Researcher: The target is a head-tail adaptor protein, or possibly one domain of it: MTNTLNGWEVPLTLKRIKQSIIDGDSVKTEEIINFQGVFQPLRDDQLQFKPEGQRSWSWYWIHAKAGTLNLQTQDKIEFQGTRYKVMSVKDYSLYGYIEYQVILDYE

The starting design is a 73-residue minibinder: QPPPSLSTIFDRIRRAFREKMKGEKPNPPPYPLHYFFEILLEALKENGVDPSDPEVAKRARELLEELLKEFLQ

Where do they meet?

Modeller: Every structure and outcome here comes from computational prediction, with nothing measured in a laboratory. The binder's second helix lies across target strand residues Q40, W61, H63, K90, Y97 and E99. Its third helix meets the target's helical L94 and Y95 and loop residues T4 and L5.

Researcher: What does R61Q do in the third helix?

Modeller: Predicted binding is unchanged, so the start remains the working design. Arginine hydrogen-bonds to the backbone of target S93 and L94 and rests against Y95. Glutamine keeps the L94 bond and Y95 contact, and also reaches target M1.

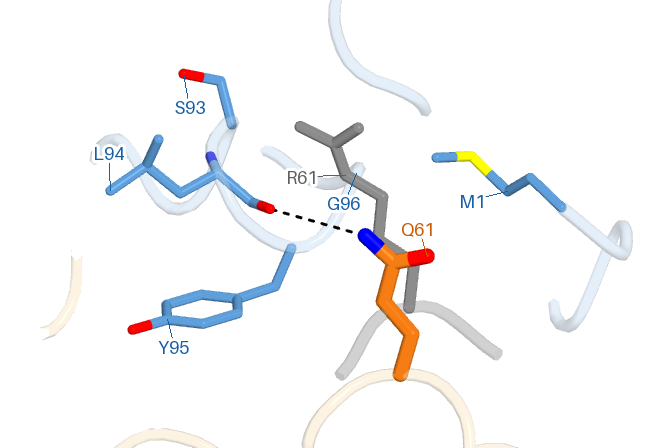
R61Q near target M1, S93, L94 and Y95, with the old side chain gray, the new one orange and target residues blue. Dashes in these pictures mark polar contacts in a single prediction; the discussion ignores those that don't recur across predictions.

Researcher: And R61L?

Modeller: This variant is predicted to bind worse, and has no reliable placement. Unlike arginine and glutamine, leucine cannot donate a side-chain hydrogen bond, which suggests that bonding to the target backbone matters here.

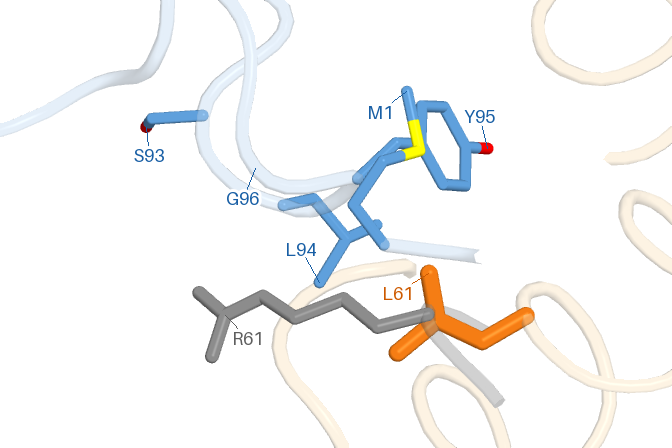
R61L beside target S93, L94 and Y95.

Researcher: What about E38L, in the second helix?

Modeller: The modelled interface deteriorates sharply. Glutamate forms a salt bridge with target K90 and a hydrogen bond with Y92. Leucine can supply neither, a likely cause, although its own position is uncertain.

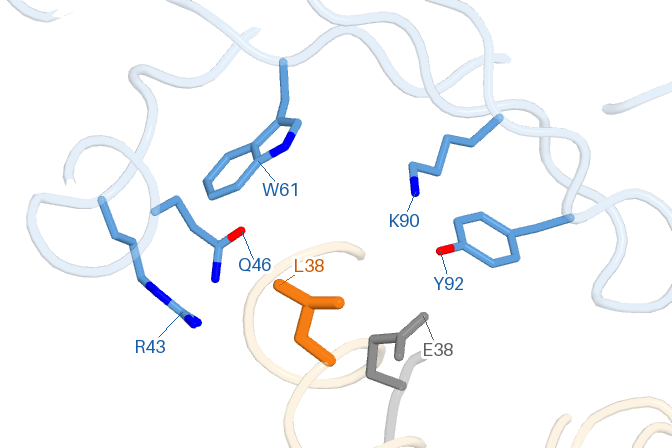
E38L with target K90 and Y92.

Researcher: How does L40V/E65D/K69W fare?

Modeller: The combination is predicted to be tolerated, without gain, and is not kept. In the second helix, valine preserves leucine's contact with target Y95. In the third, aspartate trades glutamate's hydrogen bond to target T4 for one to the M1 backbone, while tryptophan only grazes T4, where lysine rests.

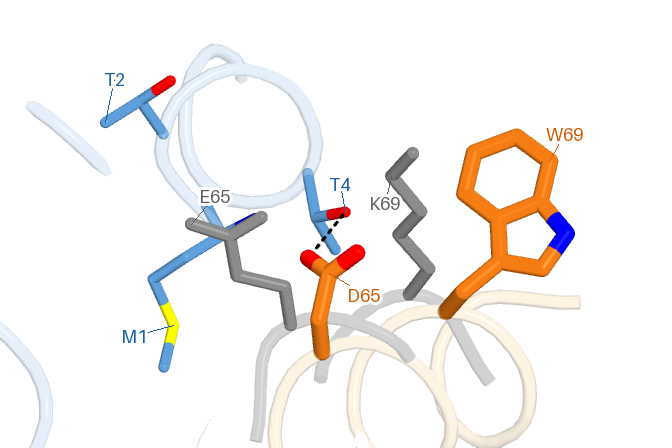
E65D/K69W near target M1, T2 and T4.

Researcher: And Y31M, in the second helix?

Modeller: Predicted binding stays about level, so tyrosine remains. Its backbone hydrogen bond to target Q40 disappears, and methionine merely brushes W8, Q40 and R43. That bond seems dispensable in this pose.

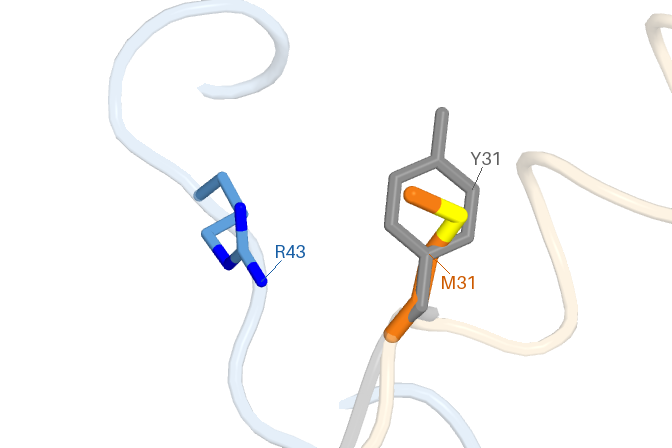
Y31M beside target R43.

Researcher: What happens with E65A?

Modeller: Predicted binding is reduced, with no dependable pose. Alanine cannot reproduce glutamate's hydrogen bond to target T4. Since aspartate finds another partner in the tolerated combination, a polar link to the target's N-terminal stretch may be what counts.

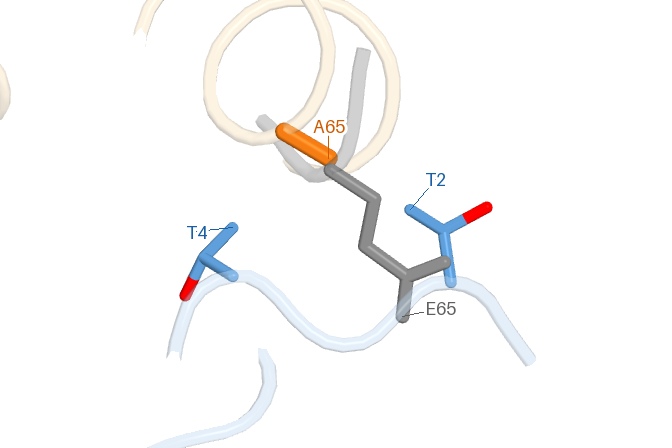
E65A near target T2 and T4.

Researcher: And L68F, further along the third helix?

Modeller: The calculation has no real preference, and leucine stays. Both side chains lie against target T4 and L5, so there appears to be room for a larger hydrophobic group but little reward.

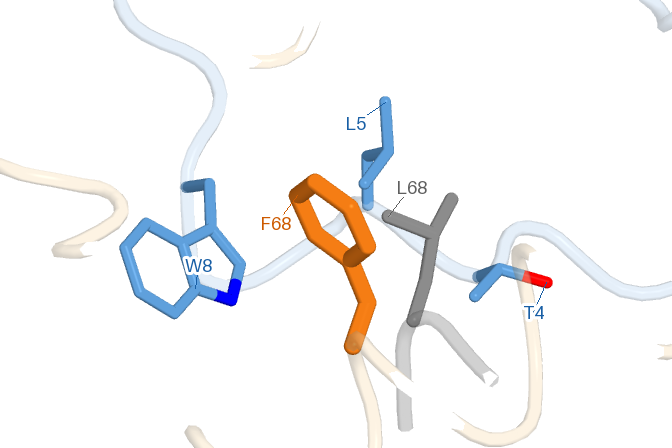
L68F with target T4, L5 and W8.

Researcher: What about K69R next door?

Modeller: It leaves predicted binding unchanged and is not adopted. Like tryptophan, arginine makes only a glancing contact with target T4, suggesting that lysine's closer fit contributes little.

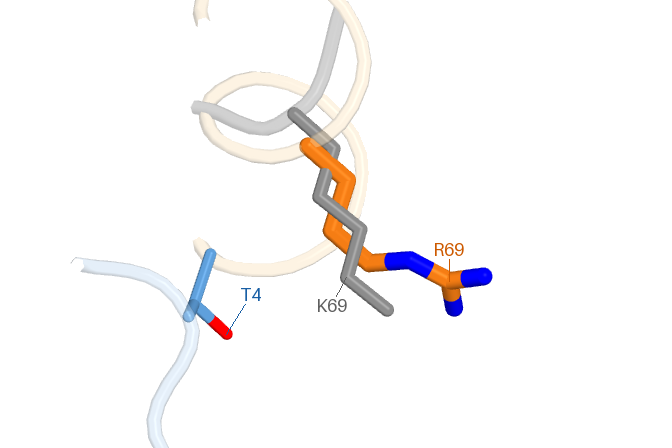
K69R beside target T4.

Researcher: What does F37G do in the second helix?

Modeller: The modelled interface improves greatly, and this becomes the working design. Phenylalanine sits among target H63, Y92, Y95 and Y97, with a backbone hydrogen bond to Y95. Glycine gives up that packing and bonds through its backbone to Y97. Meanwhile, binder Y31 gains contacts with target R43 and W61 and a hydrogen bond to the P41 backbone. Glycine usually costs helix stability, but removing the ring may let this helix settle better against the target's strands.

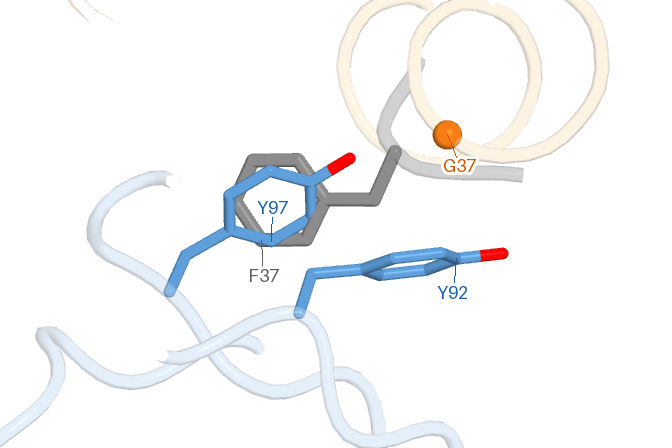
F37G near target Y92 and Y97, with the old binder overlaid on the new pose.

Researcher: On that background, what about E38Q?

Modeller: It is predicted to be severely damaging, and the pose becomes uncertain. Glutamine keeps glutamate's approximate size and can hydrogen-bond, but cannot form the salt bridge to target K90. Together with E38L, this points to a need for negative charge.

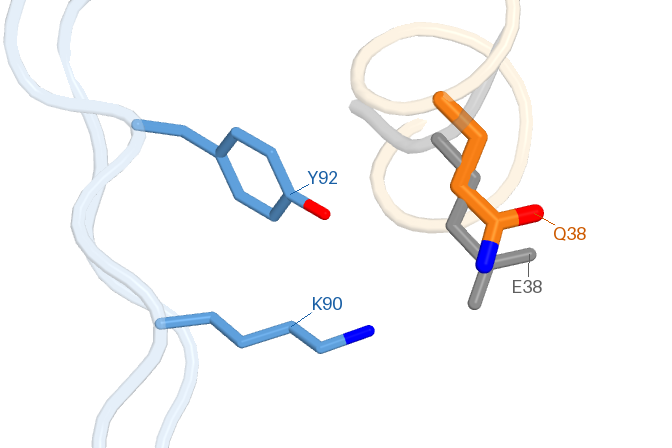
E38Q with target K90 and Y92.

Researcher: And N27D, in the loop before the second helix?

Modeller: Predicted binding is much the same, so asparagine stays. Neither residue touches the target consistently, which probably explains the indifference.

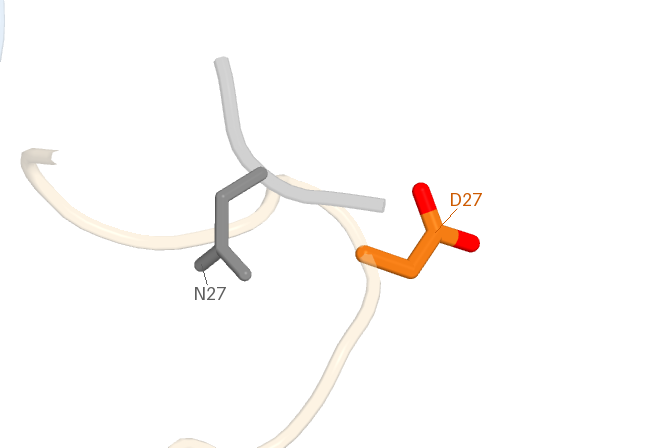
N27D, with the old binder overlaid on the new pose and no target residue near enough to draw.

Researcher: How does P30S fare, early in the second helix?

Modeller: The variant is predicted to bind better and becomes the working design. Proline lies against target V38, Q40 and W61. Serine loses V38, keeps the other two and hydrogen-bonds to target H63. Its hydroxyl plausibly suits this partly polar patch, though contacts also shift elsewhere, with binder H34 now meeting target Q46.

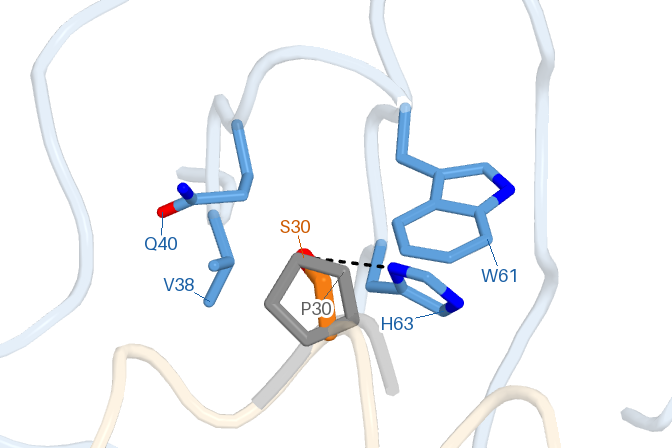
P30S among target V38, Q40, W61 and H63.

Researcher: What about L40E?

Modeller: The calculation strongly disfavors it. Glutamate keeps leucine's contact with target Y95 and even adds a hydrogen bond, but binder P51 and A57 lose their hold on that tyrosine. Given the tolerated valine, the ring probably prefers a nonpolar neighbour here to a partly buried charge.

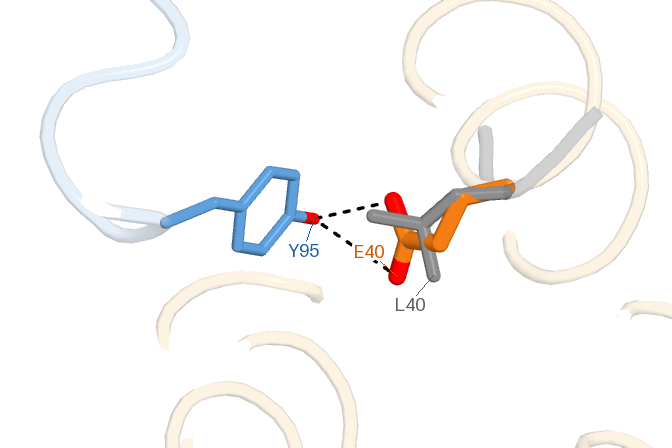
L40E beside target Y95.

Researcher: And F36W, in the same helix?

Modeller: Predicted binding is greatly reduced. Phenylalanine only skims target Y97, whereas tryptophan presses against it, and binder E65 and L68 lose contacts with target M1. These changes do not clearly explain so large a drop.

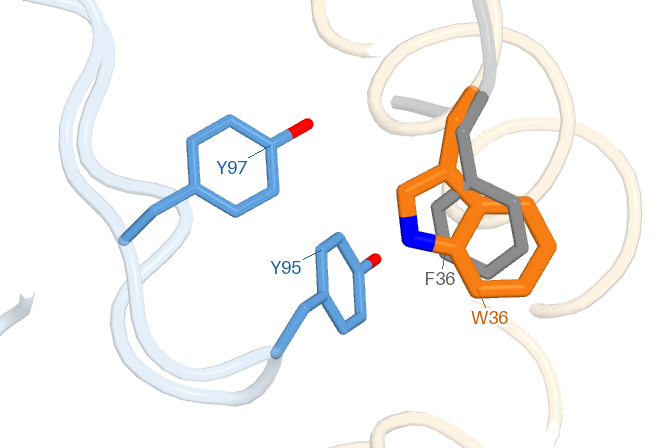
F36W near target Y95 and Y97.

Researcher: What does L33R do, a turn earlier?

Modeller: It is predicted to bind far worse, with no trustworthy pose. Leucine nestles against target H63 and Y97 and makes a backbone hydrogen bond to Y97. A long, charged side chain probably fits poorly in that space.

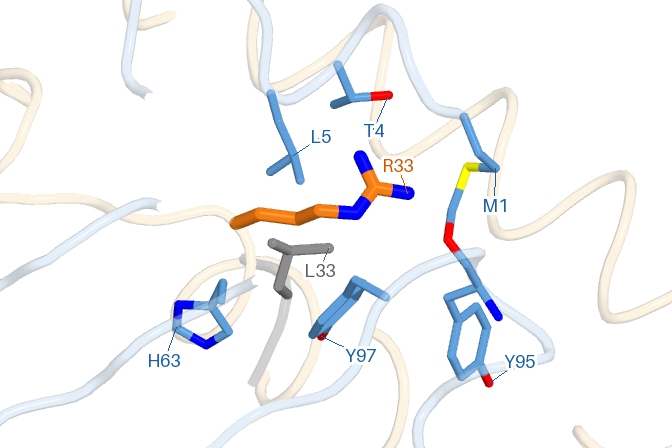
L33R with target L5, H63, Y95 and Y97.

Researcher: And N27Q/Y35Q/A57V?

Modeller: Together they are predicted to be advantageous, and all are kept. Loop position 27 moves its faint contact from target W8 to R43. In the second helix, Y35 hydrogen-bonds to target D45 and Q46, while glutamine scarcely reaches Q46. In the third, alanine touches target L94 and Y95, and valine only L94. Binder Y31 also regains target W61. The contacts offer no clear explanation, and no single substitution can take the credit.

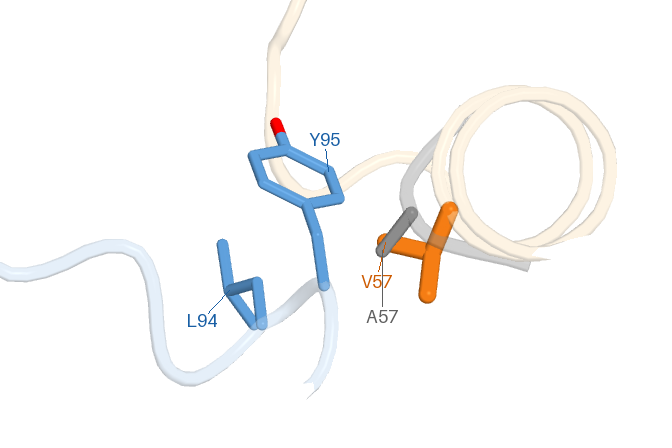
A57V beside target L94 and Y95.

Researcher: Which design comes out best overall?

Modeller: The one carrying N27Q/P30S/Y35Q/F37G/A57V, which has a confidently modelled interface and is predicted to bind far better than the start: QPPPSLSTIFDRIRRAFREKMKGEKPQPPSYPLHQFGEILLEALKENGVDPSDPEVVKRARELLEELLKEFLQ

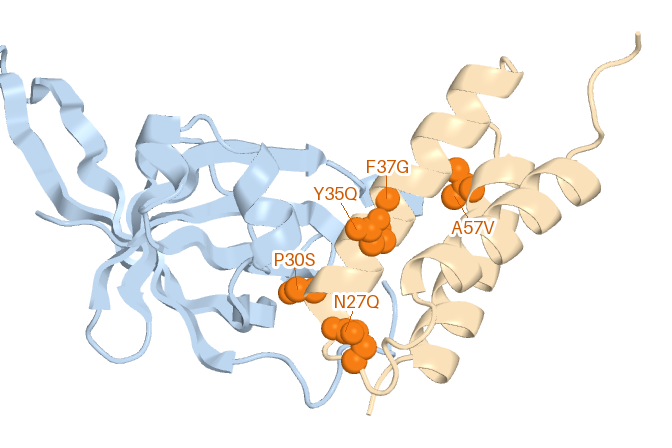
The whole final complex, with the target pale blue, the binder pale orange and side chains that differ from the start as orange spheres.

Researcher: So what does this target want from a binder?

Modeller: The predictions favor a second helix seated against the target's strands, with glycine at 37 bonding through its backbone to target Y97, a hydrophobic leucine at 33 against H63 and Y97, and a negative charge at 38 facing K90. A small hydroxyl side chain at 30 suits target Q40 and H63. In the final model, binder Y31 and H34 also cover target W61 and hydrogen-bond to D45 and E99, respectively.

Around that core, they favor a nonpolar residue at 40 beside target Y95, a hydrogen-bond donor at 61 for the L94 backbone, and an acceptor at 65 for the target's N-terminal stretch. Binder positions 27, 68 and 69 appear more forgiving. They argue against neutralizing E38, introducing arginine at 33 or glutamate at 40, enlarging F36 to tryptophan, restoring the ring at 37, or stripping the polar groups from 61 and 65.